Target, a DUF465 domain-containing protein from Acinetobacter sp. 2JN-4 (possibly a single domain of it): MNLRDQFCIEPNDTIDKLLDEQKQLDSEILSLREEIDIYDELKRCYPDLQFKIEQLKIIQNHKLDYLRNKLKALNSLSKYVSD

Starting nanobody (VHH): QVQLQESGGGLVQAGGSLRLSCAASGQTSRIALMGWFRQAPGKEREFVALINLRDGSTYYADSVQGRFTISRDNAETTVYLQMNSLKPEDTAVYYCAAVALPPGNPGGAEEYWGQGTQVTVSS

Predicted structure:
Amino acid sequence: MNLRDQFCIEPNDTIDKLLDEQKQLDSEILSLREEIDIYDELKRCYPDLQFKIEQLKIIQNHKLDYLRNKLKALNSLSKYVSD
Amino acid sequence: QVQLQESGGGLVQAGGSLRLSCAASGQTSRIALMGWFRQAPGKEREFVALINLRDGSTYYADSVQGRFTISRDNAETTVYLQMNSLKPEDTAVYYCAAVALPPGNPGGAEEYWGQGTQVTVSS
Repeated sequence: MNLRDQFCIEPNDTIDKLLDEQKQLDSEILSLREEIDIYDELKRCYPDLQFKIEQLKIIQNHKLDYLRNKLKALNSLSKYVSD
Repeated sequence: QVQLQESGGGLVQAGGSLRLSCAASGQTSRIALMGWFRQAPGKEREFVALINLRDGSTYYADSVQGRFTISRDNAETTVYLQMNSLKPEDTAVYYCAAVALPPGNPGGAEEYWGQGTQVTVSS
């Protein structure tokens, strides 16, 4: 199985697919930021769970960083293909 | 893999101090969170303190706030728990915990635990 089977869209309709993926990533990034912002409040509400809540926050921040880097890469590819 | 080794436990008089150490070895570059838990006989394991290794923030259980301080060694993946003004109620086995994040598309975390170190506070 190559890397494209888990990450990639099919190459046909390339520009439209890239734009759709960028839009989907923007939405997912916004949703994830909203979830992350709540974790600090939850730690105050559930002090016995501070380690688990911090663990969740760290996991979601790691995913957020991954999605931001993916979006950056797709933006660069879109500019290259459009030129 | 990550291995955690606690040290610094022992017997101390009430009002005294101890410093626990937790040294991480193995693939330590992915560790993002470290902390301490404790378990007294007949009780469930409870959270004591944590340090977020990404941003340096720390959090404490209410029962130890102001008495315990978690910190880290900048050069190695070692965290410390400075325990001051110890009380008999602090008597427990203290466990170090670490959370490592997998590379790539993160779906979860790997949790690691030490073997524990006994702290006994006598009156």

The site is largely helical, with the target's hydrophobic F51, I58 and I59 set among polar residues such as Q50, E54, Q55 and H62. Numbering runs sequentially along each chain, with no antibody scheme. All structures and binding effects here are computed, and none is measured. Each design is compared with the parent sequence, the best so far. Changes always refer to the binder.

## Design 1

Y59N alters a CDR2 tyrosine that hydrogen-bonds to and rests against target K43. It appears to boost predicted binding and enters the parent sequence. Asparagine keeps the hydrogen bond, suggesting that a small polar group suffices beside this lysine. Binder P106 loses contact with target H62, and the contacts leave the gain unexplained.

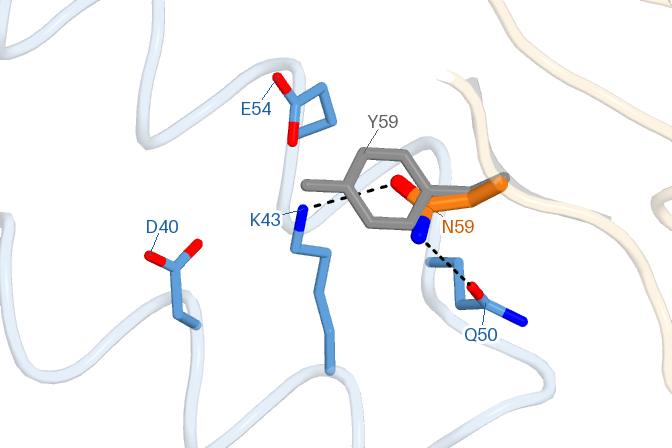
Y59N near target D40, K43, Q50 and E54, with the old side chain gray, the new one orange and target residues blue. Each close-up shows one of several predicted models, with close polar atoms joined by dashes; the discussion ignores those that don't recur across predictions.

## Design 2

L33P replaces a CDR1 leucine lying against target F51, E54, Q55 and I58. The change is a large predicted setback, and no reliable pose emerges. Proline lacks leucine's reach and constrains the backbone, either of which could disrupt the fit.

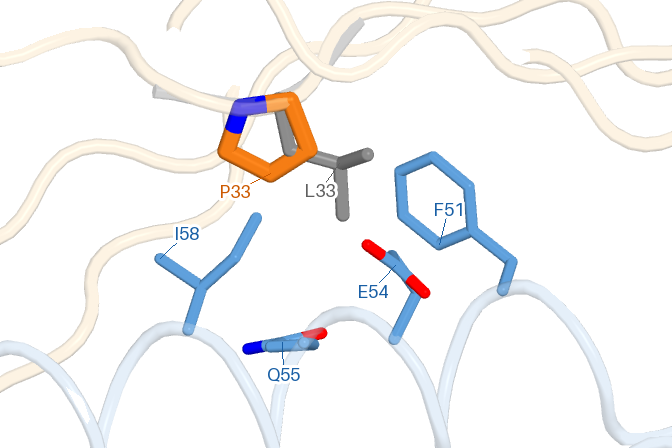
L33P laid onto the parent's pose, beside target F51, E54, Q55 and I58.

## Design 3

L50N+L101Y changes the CDR2 leucine against target Q50, F51 and E54, and the CDR3 leucine against target I58, I59 and H62. The variant is predicted to bind far less tightly than the parent sequence, with no dependable placement. Asparagine may be too polar or tyrosine too bulky, but their effects cannot be separated.

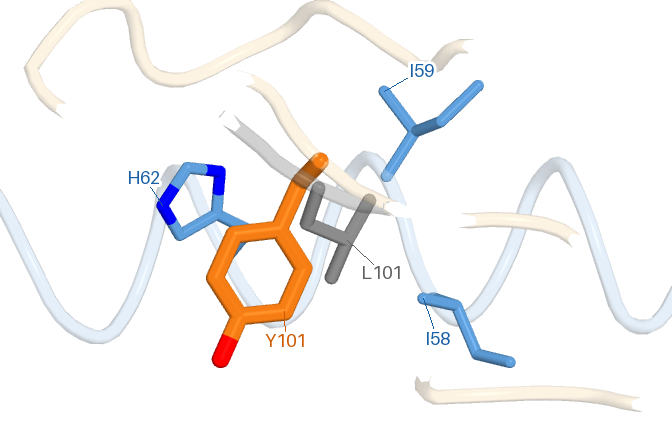
L101Y with target I58, I59 and H62.

## Design 4

L33I+N59Y+E111L alters the leucine over target F51 and I58, the asparagine bonded to target K43, and a CDR3 glutamate that forms a salt bridge with target K52 and a hydrogen bond with Q55. Modelled binding suffers heavily, and the pose is uncertain. Tyrosine 59 worked in the starting model, so suspicion falls more on isoleucine's different branching or the loss of polarity at 111.

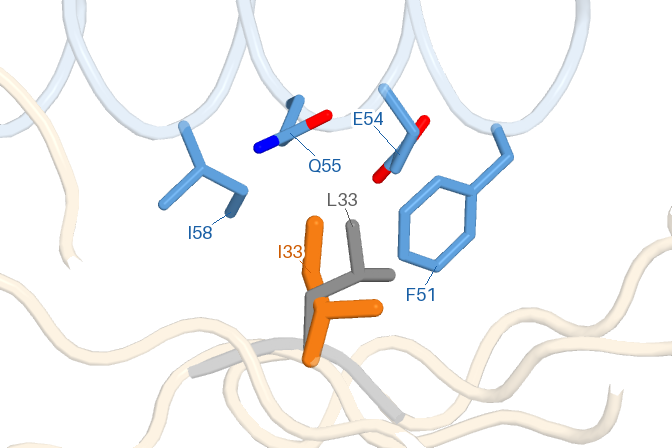
L33I with target F51, E54, Q55 and I58.

## Design 5

L33A+N59Y+P102I changes the same leucine and asparagine, plus a CDR3 proline that grazes target H62. The combination is a severe setback for predicted binding and yields no trustworthy complex. Lost packing at 33 is a plausible cause, though this design does not isolate it.

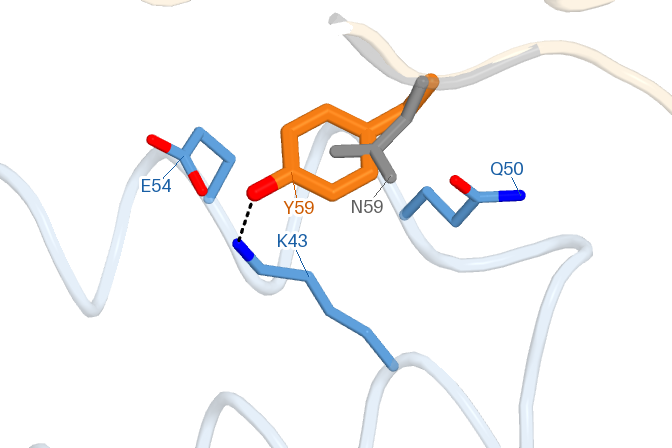
N59Y with target K43, Q50 and E54.

## Design 6

L33A alone trims the side chain spanning target F51, E54, Q55 and I58. This variant is expected to bind much more weakly, again without a credible pose. A methyl group probably leaves that surface uncovered, and this change could by itself account for design 5.

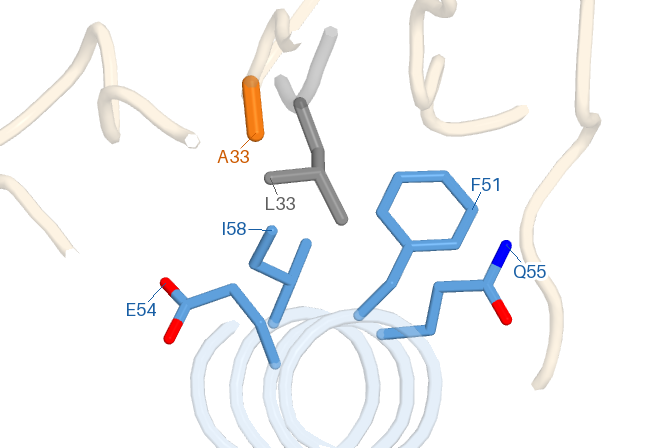
L33A with target F51, E54, Q55 and I58.

## Design 7

A32I+P102Q replaces a CDR1 alanine touching target I58 and the proline near target H62. The pair appears to compromise predicted binding. Binder I32 still meets target I58, while Q102 finds no lasting partner. Binder L101 slips off target I58, and N59 loses its bond to target K43. Crowding by isoleucine or a looser CDR3 could be responsible.

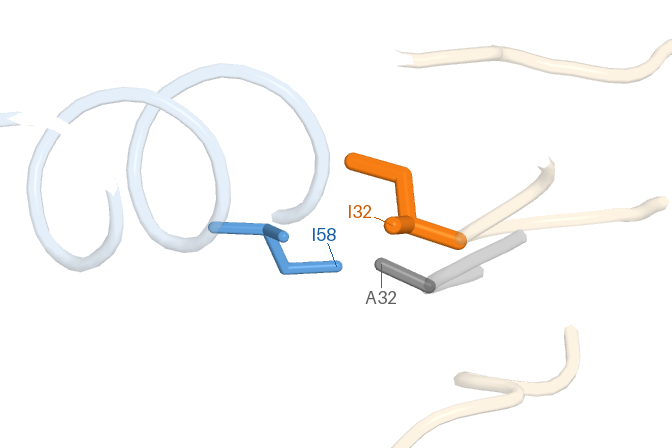
A32I beside target I58.

## Design 8

A97F+E111Y changes a CDR3 alanine against target F51 and the glutamate engaging target K52 and Q55. The effect on computed binding is about neutral, so the parent sequence stays. The binder adopts a different pose, with both rings against target I58 and Y111 hydrogen-bonded to target E54. The tie therefore says little about whether aromatics fit the original arrangement.

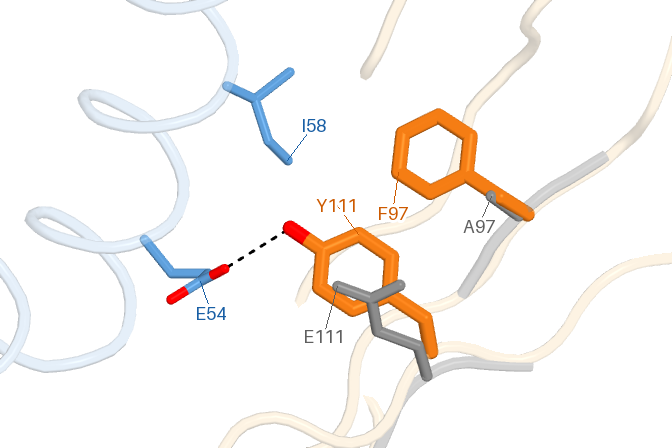
A97F+E111Y with target E54 and I58, the old binder laid onto the new pose.

## Design 9

L33Y puts an aromatic ring where leucine meets target F51, E54, Q55 and I58. Predicted binding falls far below that of the parent sequence, and no convincing pose is found. Since smaller and larger replacements both fare badly, this spot seems to need leucine's particular size and shape.

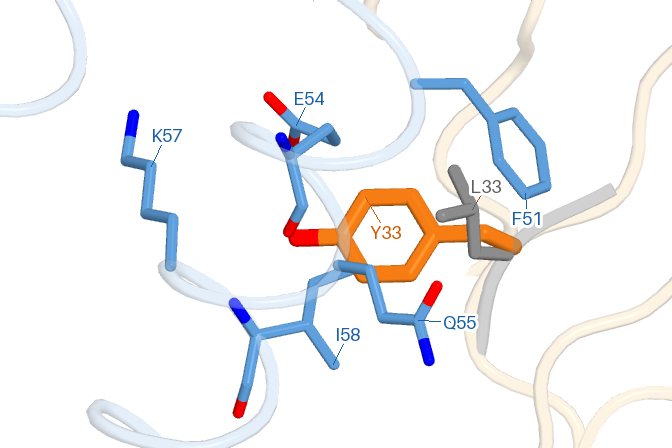
L33Y laid onto the parent's pose, with target F51, E54, Q55, K57 and I58.

## Design 10

A97P+N105S changes the alanine against target F51 and a CDR3 asparagine that brushes target H62. The pair appears to strengthen modelled binding, and both changes are carried forward. P97 keeps the contact with target F51, while S105 lightly touches target Y66. Proline may stiffen the base of the loop while offering a compact nonpolar surface, but neither change is tested alone.

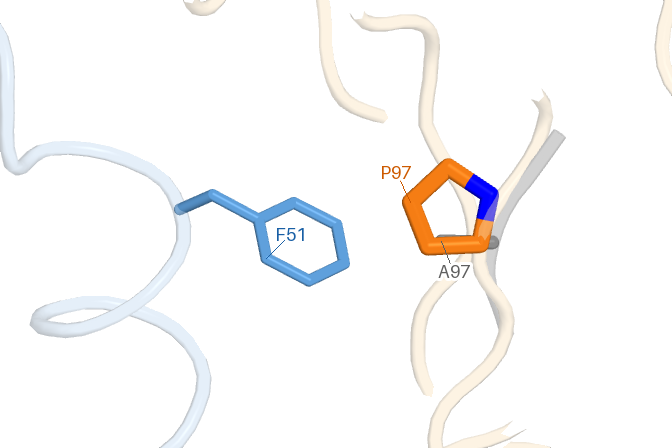
A97P beside target F51.

## Design 11

L101I+E111H alters the leucine over target I58, I59 and H62 and the glutamate paired with target K52. Together they are a predicted setback. I101 retains target I58 and I59 only, and H111 trades the salt bridge for a hydrogen bond and packing with target Q55. Binder P106 and A109 lose target Y66 and I59, respectively, and binder D55 approaches the likewise negative target E54. A poorer seating of CDR3 may explain the decline.

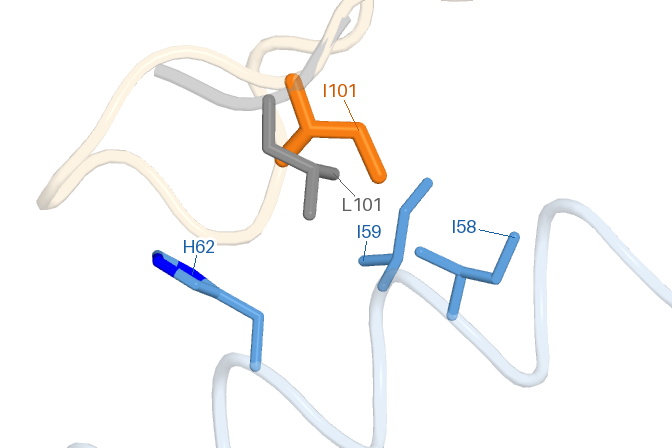
L101I with target I58, I59 and H62.

## Design 12

L53F+L101I+E111H repeats those changes at the residues facing target I58 and K52, and also replaces a CDR2 leucine with no persistent target contact. The variant is expected to bind less tightly than the parent sequence. F53 makes no lasting contact either, I101 covers target I58 and H62 but misses I59, and H111 again bonds to target Q55. Binder R54 reaches target N61, apparently without offsetting the losses.

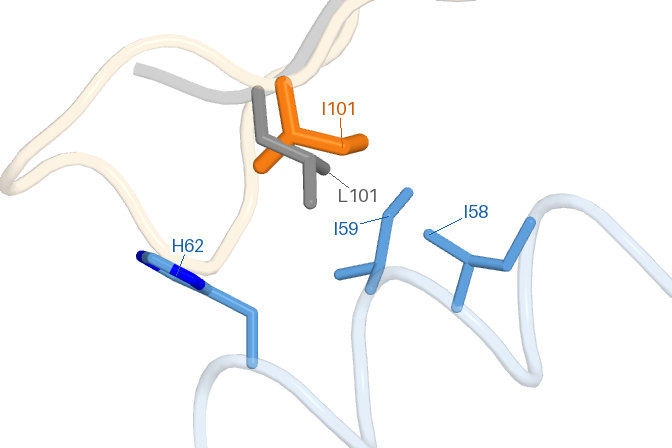
L101I beside target I58, I59 and H62.

## Design 13

L53F+R54G+L101I changes two CDR2 residues that lack stable target contacts, along with the leucine over target I58, I59 and H62. The set appears neutral in the predictions and is not kept. F53 and G54 stay unengaged, and I101 touches target I58 and H62. Isoleucine seems tolerable here, which hints that E111H contributed to the preceding declines.

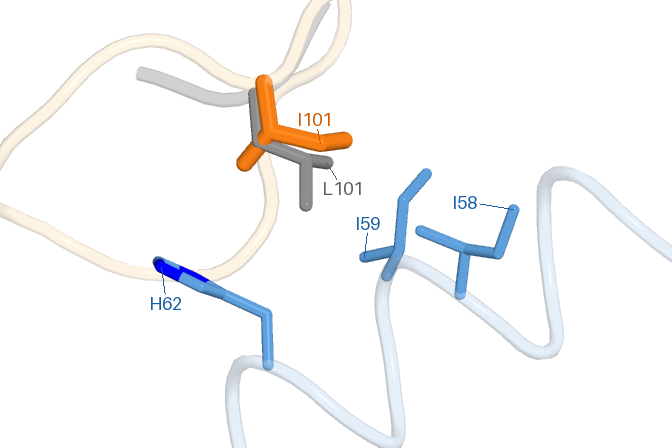
L101I and target residues I58, I59 and H62.

## Design 14

R30E+E111H reverses the charge of a CDR1 arginine with no regular target partner and replaces the glutamate paired with target K52. This is a setback for computed binding. E30 remains unengaged, and H111 bonds to target Q55. Binder V99 gains contact with target I58 as binder A32 and N52 lose it. In this setting the new bond may not repay the lost salt bridge, although R30E could also contribute.

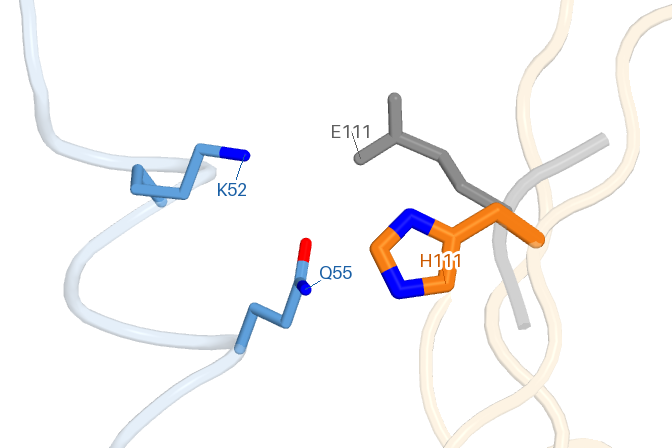
E111H with target K52 and Q55.

## Design 15

L101I+P102I changes the leucine over target I58, I59 and H62 and the neighboring proline at the edge of H62. Predicted binding is about as tight as before, and the parent sequence stands. I101 retains only target H62, to which binder I102 and S105 now form backbone hydrogen bonds. These may compensate for reduced packing, including the lost contact between binder N52 and target I58.

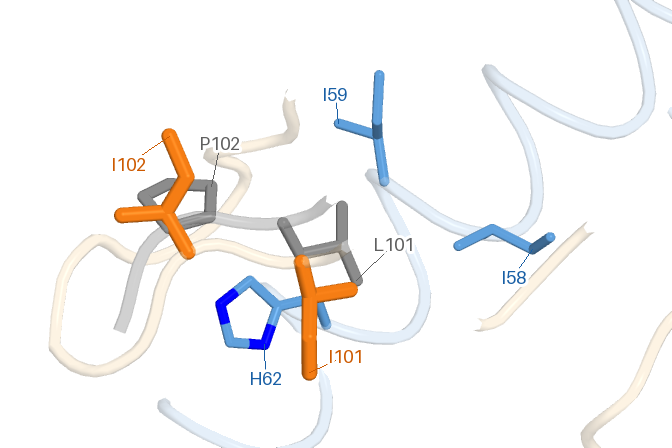
L101I+P102I with target I58, I59 and H62.

## Design 16

N59I+L101A+G104S replaces the asparagine bonded to target K43, the leucine over target I58, I59 and H62, and a CDR3 glycine skimming H62. Modelled binding drops sharply. Binder I59 lies against target K43, Q50 and E54 but cannot hydrogen-bond through its side chain. A101 reaches only target H62, which binder P102 also meets, and S104 has no settled contact. Binder L33 loses target Q55, and binder N52 loses target E54 and I58. Lost polar bonds and thinner hydrophobic cover probably both matter.

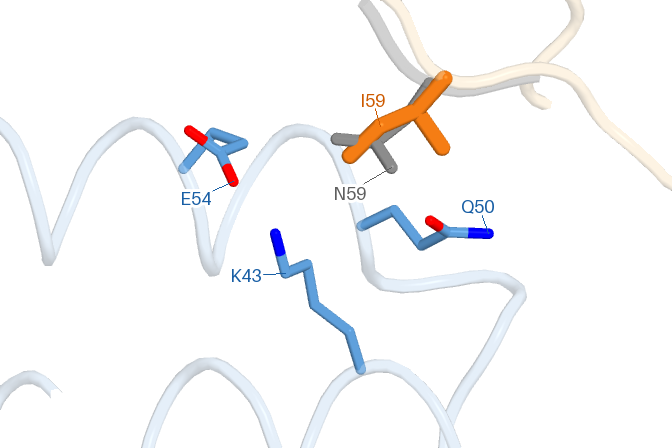
N59I with target K43, Q50 and E54.

## Design 17

L53F+V99S+E111H changes the unengaged CDR2 leucine, a CDR3 valine against target F51 and Q55, and the glutamate paired with target K52. The combination is a predicted improvement and becomes the parent sequence. S99 and H111 both hydrogen-bond to target Q55, while F53 still has no stable contact. Binder R54 meets target N61 but nears the positive R68, and binder N52 leaves target I58. Earlier E111H designs all kept valine 99 and lost ground, so serine and histidine may work together around the glutamine's amide, though no variant isolates V99S.

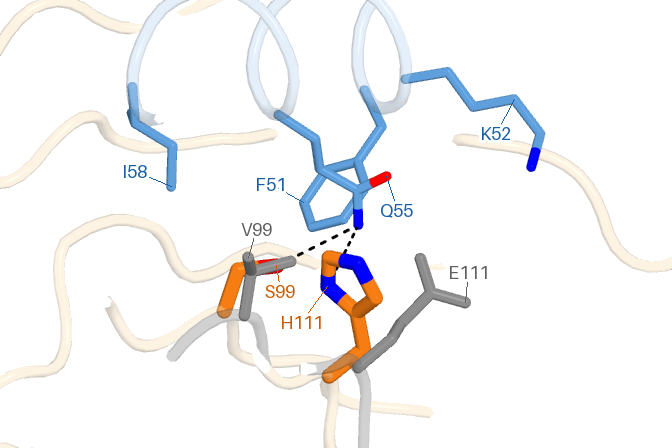
V99S+E111H with target F51, K52, Q55 and I58.

## Design 18

N52Y replaces a CDR2 asparagine hydrogen-bonded to target E54. The variant is predicted to bind far less tightly, and its placement is unreliable. Tyrosine is probably too long to reproduce the bond and may crowd the helix.

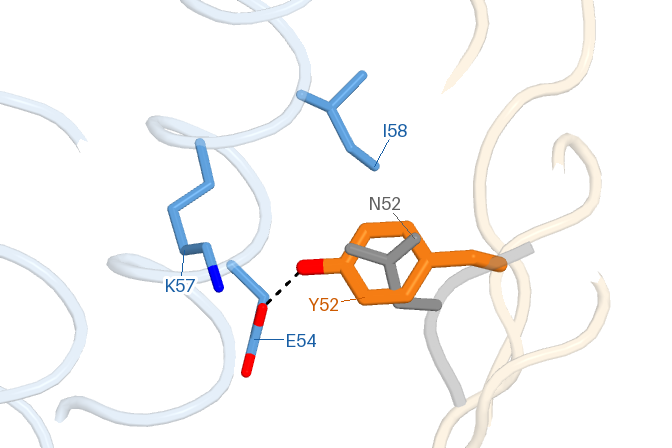
N52Y with target E54, K57 and I58.

## Design 19

G108W enlarges a CDR3 glycine that only just reaches target I59. It appears neutral for computed binding and is not retained. Tryptophan makes similarly faint contact, suggesting that its ring adds little buried surface.

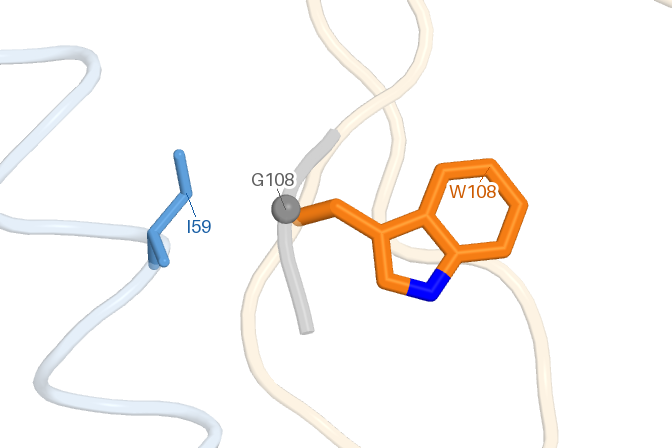
G108W beside target I59.

## Final sequence and target preferences

The best overall is design 17, carrying L53F+Y59N+A97P+V99S+N105S+E111H: QVQLQESGGGLVQAGGSLRLSCAASGQTSRIALMGWFRQAPGKEREFVALINFRDGSTNYADSVQGRFTISRDNAETTVYLQMNSLKPEDTAVYYCPASALPPGSPGGAEHYWGQGTQVTVSS

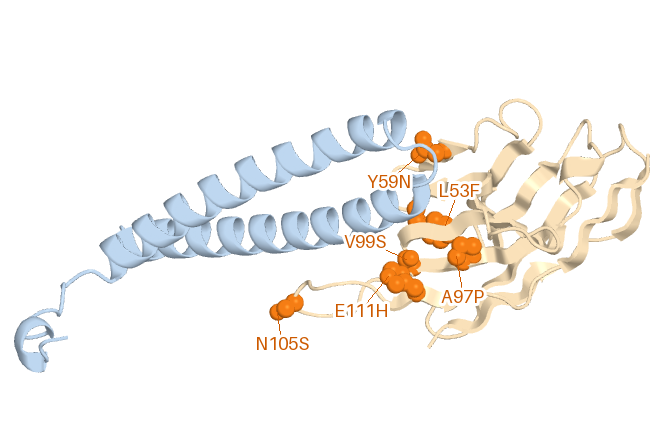
The final complex, with the target pale blue, the binder pale orange and side chains that differ from the start as orange spheres.

Its predicted binding is far better than the starting nanobody's, with moderate confidence in the modelled interface.

The predictions favor close nonpolar packing around target F51, supplied by binder L33, L50, P97 and framework F37 and F47. Leucine at 33, which also covers target I58, is the clearest requirement. Farther along the helix, binder A32 meets target I58, L101 spans I58, I59 and H62, A109 touches I59, and P106 lies against H62, K63 and Y66. Position 101 appears to tolerate isoleucine in some combinations, whereas designs with alanine or tyrosine there fare badly.

Around this core, the predictions favor compact polar partners: binder N52 for target E54, N59 for target K43 and Q50, and S99 together with H111 for target Q55. The backbone of binder Y60 also bonds to target Q50, and binder R54 forms a salt bridge with target D65, though close to R68.

The models argue against replacing leucine 33, putting tyrosine at 52, or giving up the glutamate at 111 for histidine while valine remains at 99. Extra bulk at 108 brings no predicted benefit.